# Side-chain changes in a minibinder against a bacterial M15 family metallopeptidase

The target was a bacterial M15 family metallopeptidase.

Target sequence: MSRFLTPPSLAQLDGVHADLRRVVLRAAAQAAEAGTPFEVTEGRRSLARQRQLVRDGKSRTLQSRHLGGFAVDVVATDGGKPHHRAASYQAIARSFAAAAAAEGVRIRWGGHIKGLFDGRHFELDRVAYPDPTAARLQRRAPAAPADMPAGGPS

Starting binder sequence: MKITIVLEKEKKDSYTFKLTATFNGKTTTKSVQVPKDQMKRVAEGDPDALDKLKANLAMGLPPEASEADVDAAVAAAKAALQ

Co-folded model of the target and the binder:
């Protein structure tokens, strides 16, 4: 239970990989202490939602890291309201990096991922945390007991 | 602050913008890549795409950049594509 994330943000973490959830919770505390709080706008995403985003032109891939709970999107806040001050997003990325190091979890920031270019997005490293096998993602719906999405950028 | 954005590179699915910012006599230059879809959706008025673009451009600006500076960067990125 985090004193630094709202109930909607915490709900977004329910389907997120346990290692990423620990990083997000630690990053939220560190970001709040630094004066750059954030909220989680999306964690795990269903395959149906991912297909809709692709159909709507809002994502270019059916291989979103959000599908397995391997990614989160965040937004910087001030008094509970979203904002886009550069220092806040840079500080949030640093808070995530520090939290990941402290938790021993390898992550990637969407601002540094070619093809994604999303500074709101953080995901588990693909080498350390590979997507489920292609066989589970080849069918229309996921069949795996462990879910597997990736981020839907735009 | 003073922000200049030019289109540095265009690939099949992305733009690379070069952001030059001058603040308190100091100049920084950083390149930011954005999906072409993101710029198209921003032009169409998609608020989610706008938030993503703001976050992406903010990472290419000095930490002193305000929300108004990020808004100016959005306008400058749009202008760089015209």
């Amino acid at each position: 239970m985090s004193r630094f994330l709202t109930p909607p943000s915490l709900a977004q973490l329910d389907g997120v990989h346990a290692d990423l959830r620990r990083v997000v919770l630690r990053a939220a505390a560190q970001a709040a202490e630094a004066g750059t709080p954030f909220e989680v706008t999306e964690g795990r995403r269903s395959l149906a939602r991912q297909r809709q985003l692709v159909r709507d032109g809002k994502s270019r891939t059916l291989q979103s890291r959000h599908l397995g709970g391997f990614a989160v999107d965040v937004v910087a806040t001030d008094g509970g309201k979203p904002h886009h001050r550069a220092a806040s997003y840079q500080a949030i990325a640093r808070s995530f990096a520090a939290a990941a190091a402290a938790e021993g979890v390898r992550i990637r920031w969407g601002g540094h991922i070619k093809g994604l270019f999303d500074g709101r997005h953080f995901e588990l490293d693909r080498v350390a945390y590979p997507d489920p096998t292609a066989a589970r993602l080849q069918r229309r719906a996921p069949a795996a007991p462990a879910d597997m999405p990736a981020g839907g950028p735009s | 602050m003073k922000i200049t954005i030019v289109l540095e590179k265009e690939k099949k699915d992305s733009y690379t913008f070069k952001l030059t910012a001058t603040f308190n006599g100091k100049t920084t230059t950083k390149s930011v890549q954005v999906p072409k879809d993101q710029m198209k959706r921003v032009a169409e008025g998609d608020p989610d795409a706008l938030d993503k673009l703001k976050a992406n451009l903010a990472m290419g600006l000095p930490p002193e950049a305000s929300e108004a500076d990020v808004d100016a960067a959005v306008a400058a990125a749009k202008a760089a594509l015209q």

All structures and binding effects described here came from computation and are plausible estimates, with no measurement behind them.

## Trial 1: A65Q

A65Q lengthened an alanine in a binder loop. The starting design had no reliable placement on the target, so the alanine's contacts were unknown. For the A65Q variant, binding probably deteriorated. Its placement was also uncertain, leaving no contacts to explain the decline, and the starting sequence remained the working design.

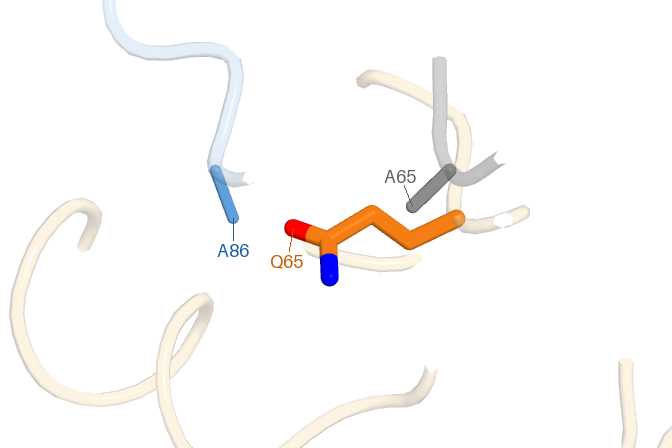
A65Q near target A86, with the old side chain in gray, the new one in orange and the target in blue. Here and below, any dashes link polar atoms that lie close in one sampled model; the text counts only contacts that most of the models share.

## Trial 2: R41D

R41D reversed a charge in the binder's first helix, where the arginine had no assignable partners. The prediction for R41D was that binding stayed about level. The variant still lacked a dependable position on the target, so the trial said little about which charge suited this site. The mutation was not kept.

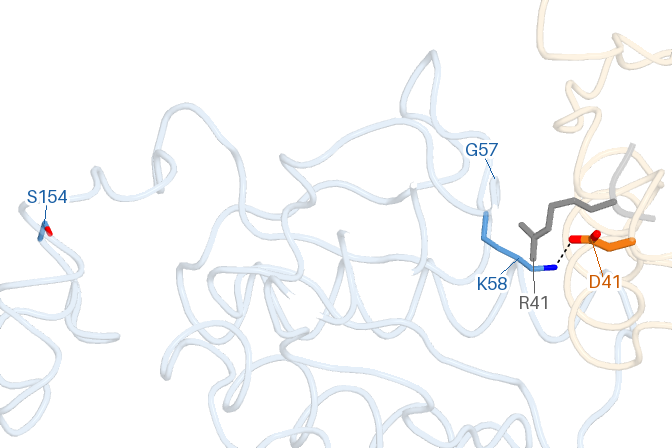
R41D with target G57, K58 and S154.

## Trial 3: E67D

E67D shortened an acidic side chain in the binder's third helix, whose contacts were likewise unknown. In the computational screen, E67D was predicted to leave binding roughly unchanged. The aspartate formed hydrogen bonds to the backbone of target H84 and R85, but these brought no clear advantage, and the working design kept its glutamate.

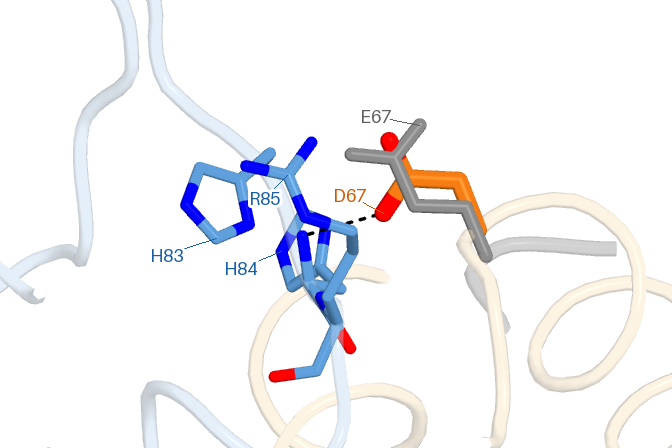
E67D with target H83, H84 and R85.

## Trial 4: K52R

K52R exchanged one basic residue for another in the binder's second helix. The lysine's partners could not be identified. With this mutation, the binder's predicted grip on the target tightened.

The complex now had a credible arrangement, in which R52 formed salt bridges with target D73 and D118 and lay against target R120 despite their like charges. Arginine's broad, flat guanidinium group can engage several carboxylates and stack with another arginine, which may explain its advantage over lysine. K52R entered the working design.

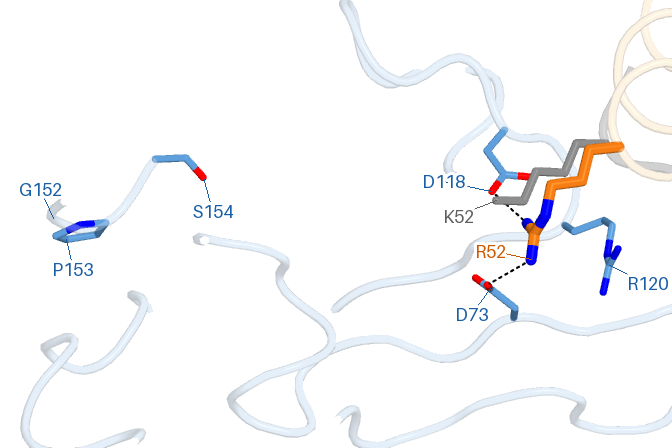
K52R with target D73, D118, R120, G152, P153 and S154.

## Trial 5: P62W

P62W put a large aromatic residue in place of a binder loop proline that only grazed target A86. Relative to the working design, P62W probably bound far worse. The variant could no longer be placed reliably. Since the proline had made so little contact, its value may have lain in holding the loop's shape. It was retained.

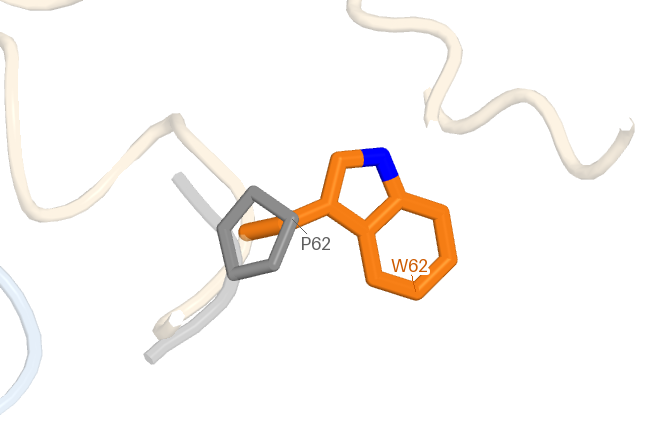
P62W, with no target residue near enough to be drawn.

## Trial 6: A55G

A55G removed a methyl group in the binder's second helix that rested against target Y89 and R120. For this variant, predicted binding deteriorated sharply, and no trustworthy arrangement of the complex remained. Glycine would both leave a gap at the interface and make the helix less stable, and either could account for the result. A55 stayed.

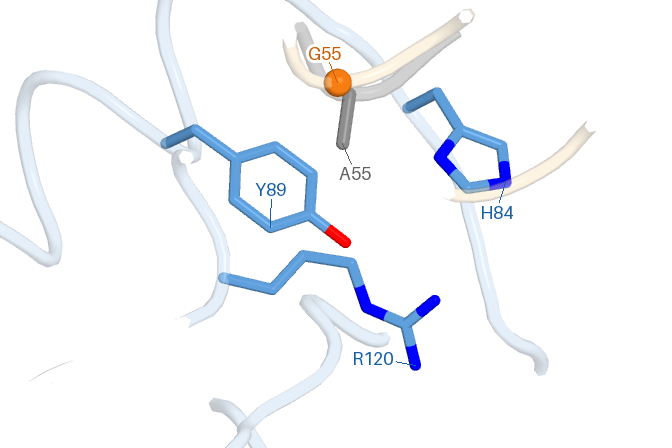
A55G with target H84, Y89 and R120.

## Trial 7: E67D

E67D was tried again, now alongside R52. In this background the binder's glutamate touched target H83 and hydrogen-bonded to the backbone of target H84. This time the computed verdict was that binding went up.

The aspartate preserved both interactions and added a salt bridge with target R85, presumably because the shorter chain positioned its carboxylate better. The contrast with trial 3 suggested that this refinement paid off only once R52 had anchored the binder. The working design became K52R + E67D.

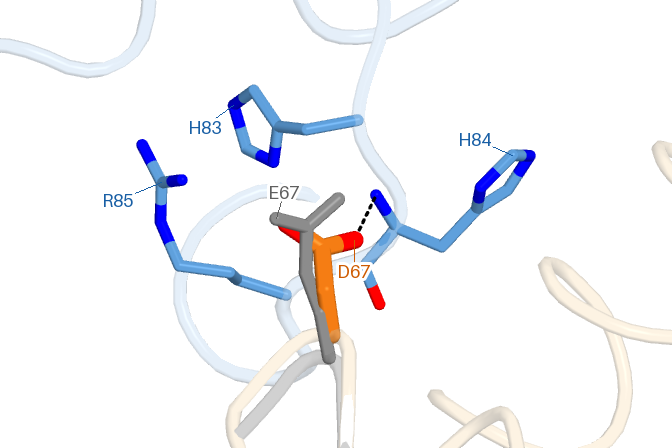
E67D in the R52 background, with target H83, H84 and R85.

## Trial 8: D51E

D51E added a methylene group to an aspartate in the binder's second helix. That residue lay against target H84 and hydrogen-bonded to it through its own backbone. The screen predicted that D51E would greatly weaken binding. The binder's position became uncertain although the charge was conserved, which suggested that the longer side chain fitted poorly beside the histidine. The mutation was discarded.

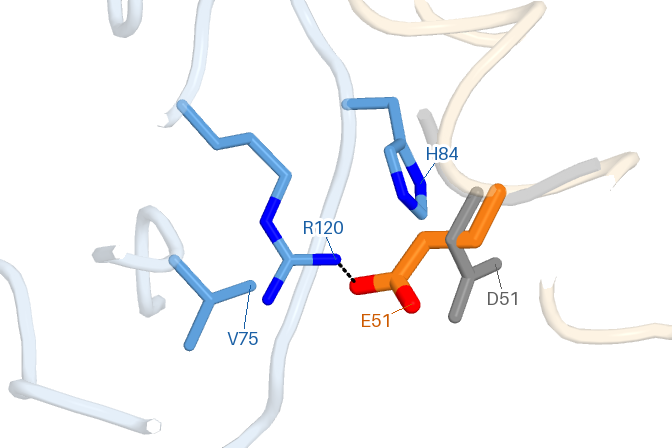
D51E with target V75, H84 and R120.

## Trial 9: P35N

P35N replaced a proline in the binder's third strand that leaned on target F117. The change tightened the binder's modelled hold considerably.

The asparagine formed hydrogen bonds to the backbone of target G115 and L116. Exposed loop backbone offers polar groups that a side-chain amide can satisfy and a proline ring cannot, a likely source of the gain. The working design became P35N + K52R + E67D.

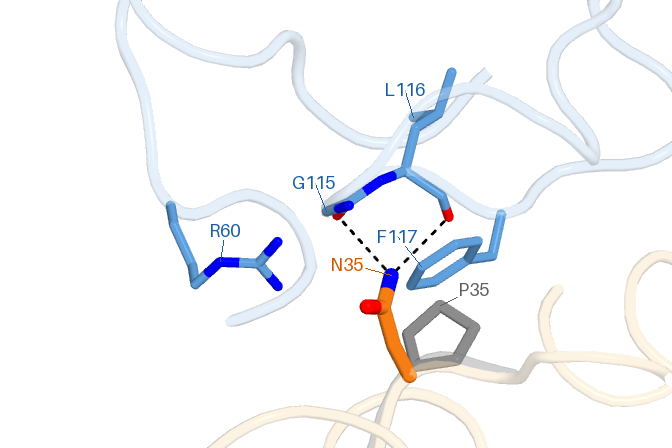
P35N with target R60, G115, L116 and F117.

## Trial 10: D67V

D67V substituted a nonpolar residue for the binder aspartate that touched target H83, hydrogen-bonded to the H84 backbone and paired with R85. Compared with the working design, D67V probably bound much less well.

Valine contacted target H83 and R85 but could form neither polar interaction. Hydrogen bonds from the backbone of binder D51 to target H84, and between the backbones of binder P63 and target A87, also disappeared. The carboxylate thus seemed to help seat a wider stretch of the binder, and it was kept.

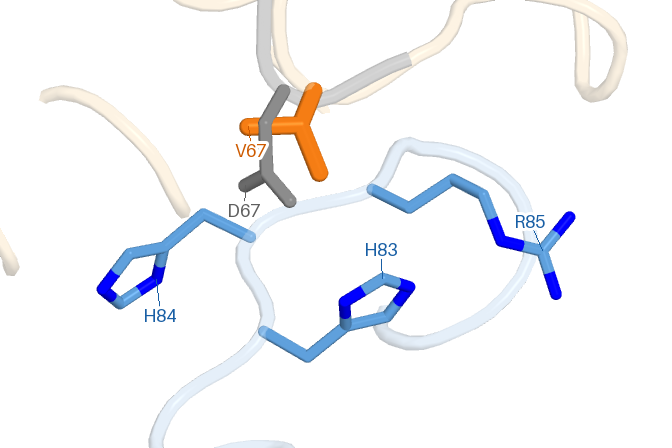
D67V with target H83, H84 and R85.

## Trial 11: A65L

A65L enlarged the binder's loop alanine, which now shared a backbone-to-backbone hydrogen bond with target A86. For the A65L variant, binding was expected to deteriorate severely. No dependable placement was found. Such a bond requires the two main chains to approach closely, and leucine may have been too bulky to allow it. The working design was unchanged.

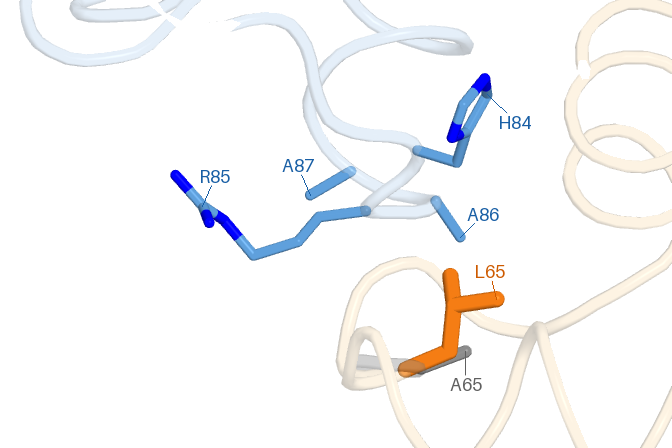
The A65L variant laid onto the earlier design's pose, with target H84, R85, A86 and A87.

## Trial 12: A58Q

A58Q introduced a longer, polar side chain into the binder's second helix. The alanine sat against target A86, and its backbone hydrogen-bonded to target Q90. The call for A58Q was a steep fall in predicted binding. The complex lost its well-defined arrangement, plausibly because glutamine could not fit where the helix lay so close to the target. A58 was retained.

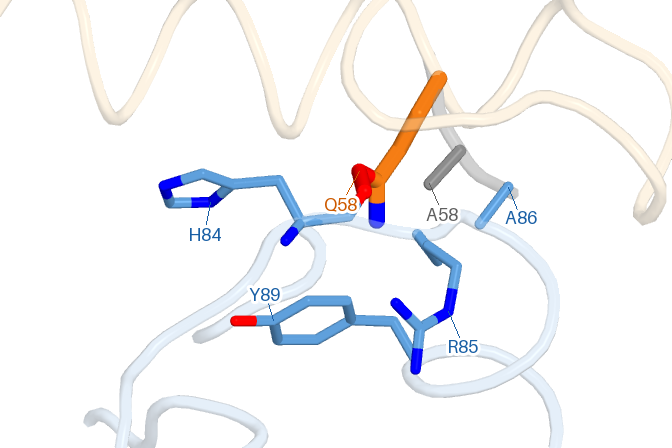
A58Q with target H84, R85, A86 and Y89.

## Trial 13: A65F

A65F placed an aromatic ring on the binder residue whose backbone bonded to that of target A86. In the screen, A65F was predicted to weaken binding substantially.

The bond to A86 survived, and binder D67 gained a hydrogen bond to the backbone of target R85, but the backbone link between binder P63 and target A87 was lost. Glutamine, leucine and phenylalanine had all fared worse than alanine, suggesting that this loop sat best with a small residue at position 65. The alanine stayed.

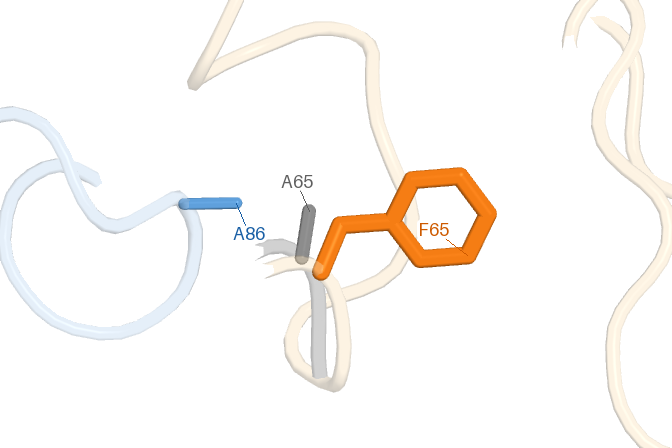
A65F with target A86.

## Trial 14: N35W

N35W replaced the binder asparagine that hydrogen-bonded to the backbone of target G115 and L116. The mutation loosened the predicted grip markedly.

Tryptophan lay against target R60 and made neither bond. Although binder D67 gained a hydrogen bond to the target R85 backbone, binder S14 lost contact with target F117, and binder A55 with target Y89. The ring had apparently shifted the binder while giving up its polar attachment. N35 was kept.

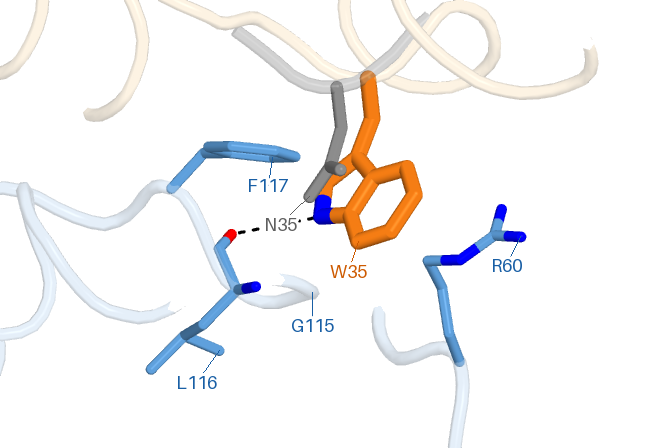
N35W with target R60, G115, L116 and F117.

## Trial 15: P62H

P62H changed the binder loop proline, which lightly brushed target A86 and Q90. Relative to the working design, P62H probably bound far more weakly.

Histidine made only marginal contact with target A86, and the distant binder residue N35 lost its hydrogen bond to target L116. Local contacts did not explain so large an effect. As with tryptophan, losing proline's constraint on the backbone may have been responsible. The mutation was not adopted.

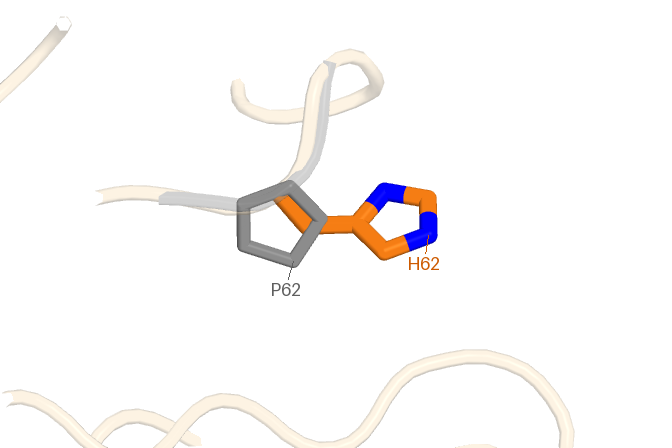
P62H, with no target residue within drawing range.

## Trial 16: M59S

M59S shortened a methionine in the binder's second helix that nestled against target Y89, Q90 and W109. For the M59S variant, binding probably deteriorated a great deal. The binder could not be positioned with confidence. A small, polar serine would leave this largely aromatic patch uncovered, the likely cause of the loss, and M59 remained.

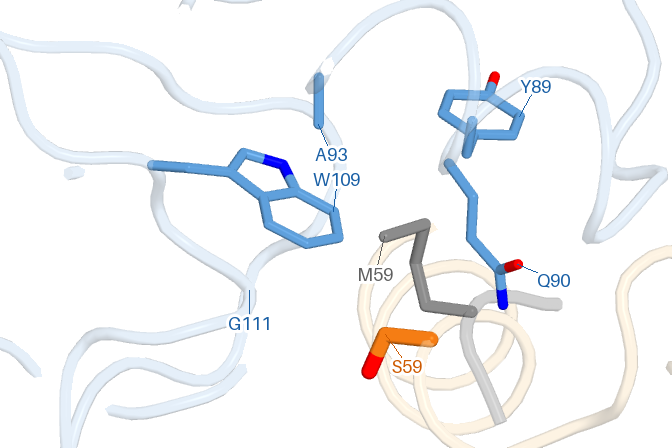
M59S with target Y89, Q90, A93, W109 and G111.

## Trial 17: L61A

L61A trimmed a binder loop leucine whose backbone hydrogen-bonded to target Q90. The forecast for L61A was that binding stayed essentially flat.

Alanine preserved the bond, while binder M59 gained contact with target A93 and binder D67 lost contact with target H83. Because position 61 engaged the target through its main chain, the leucine side chain was probably dispensable. With no clear gain, the working design kept L61.

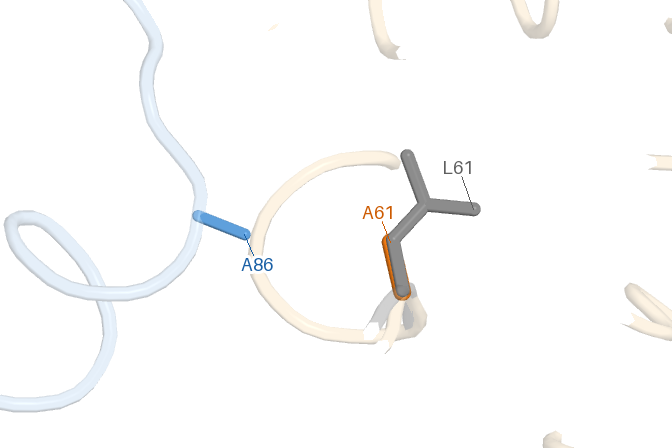
L61A with target A86.

## Trial 18: R52F

R52F removed the binder arginine that formed salt bridges with target D73 and D118 and lay against D118 and R120. The screen predicted a large loss of binding for R52F. The variant had no reliable placement. Phenylalanine offered a flat surface but no charge for the aspartates. Together with lysine's weaker showing, this suggested that the site needed both the charge and the shape of arginine, which was retained.

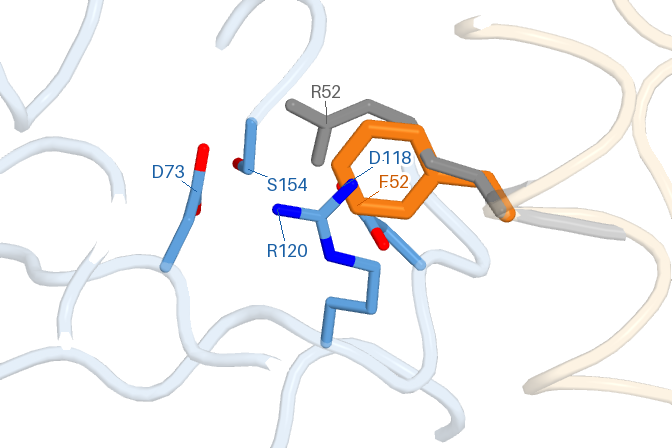
The R52F variant laid onto the earlier design's pose, with target D73, D118, R120 and S154.

## What the target wanted from a binder

The best design was P35N + K52R + E67D. It had a confidently modelled interface and was predicted to bind far better than the starting sequence.

Final binder sequence: MKITIVLEKEKKDSYTFKLTATFNGKTTTKSVQVNKDQMKRVAEGDPDALDRLKANLAMGLPPEASDADVDAAVAAAKAALQ

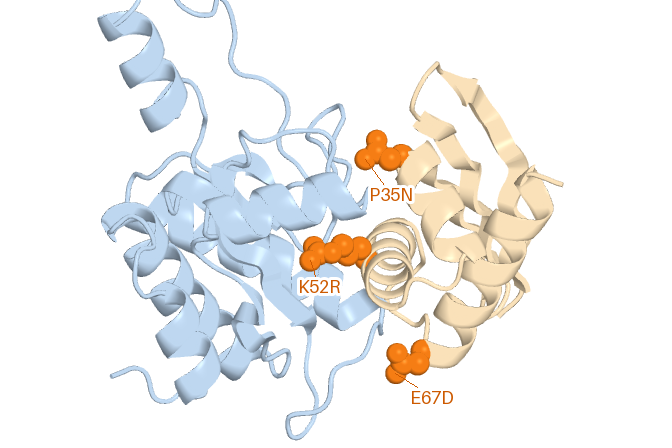
The final complex, with the target in pale blue, the binder in pale orange and the side chains that differ from the start as orange spheres.

The predictions favored an interface centered on the binder's second helix. There, arginine at position 52 paired with target D73 and D118, methionine at 59 covered target Y89 and W109, and alanines at 55 and 58 fitted closely against the target. Aspartate suited position 51, beside target H84 and R120. The final model also showed salt bridges from binder D48 to target R120 and from binder D37 to target R60, and hydrogen bonds from binder N56 to the backbone of target F117 and G119, though these positions were never varied.

On either side of this helix, the predictions favored short polar residues: asparagine at binder position 35 for the backbone of target G115 and L116, and aspartate at 67 for target H84 and R85. The binder loop after the helix bonded to target A86, A87 and Q90 through its main chain. It did best with proline at 62 and alanine at 65, while position 61 tolerated a smaller residue.

The changes to avoid, according to the predictions, were added length or bulk at binder positions 51, 58 and 65, smaller residues at 55 and 59, replacement of P62, and hydrophobic substitutes for the polar anchors at 35, 52 and 67.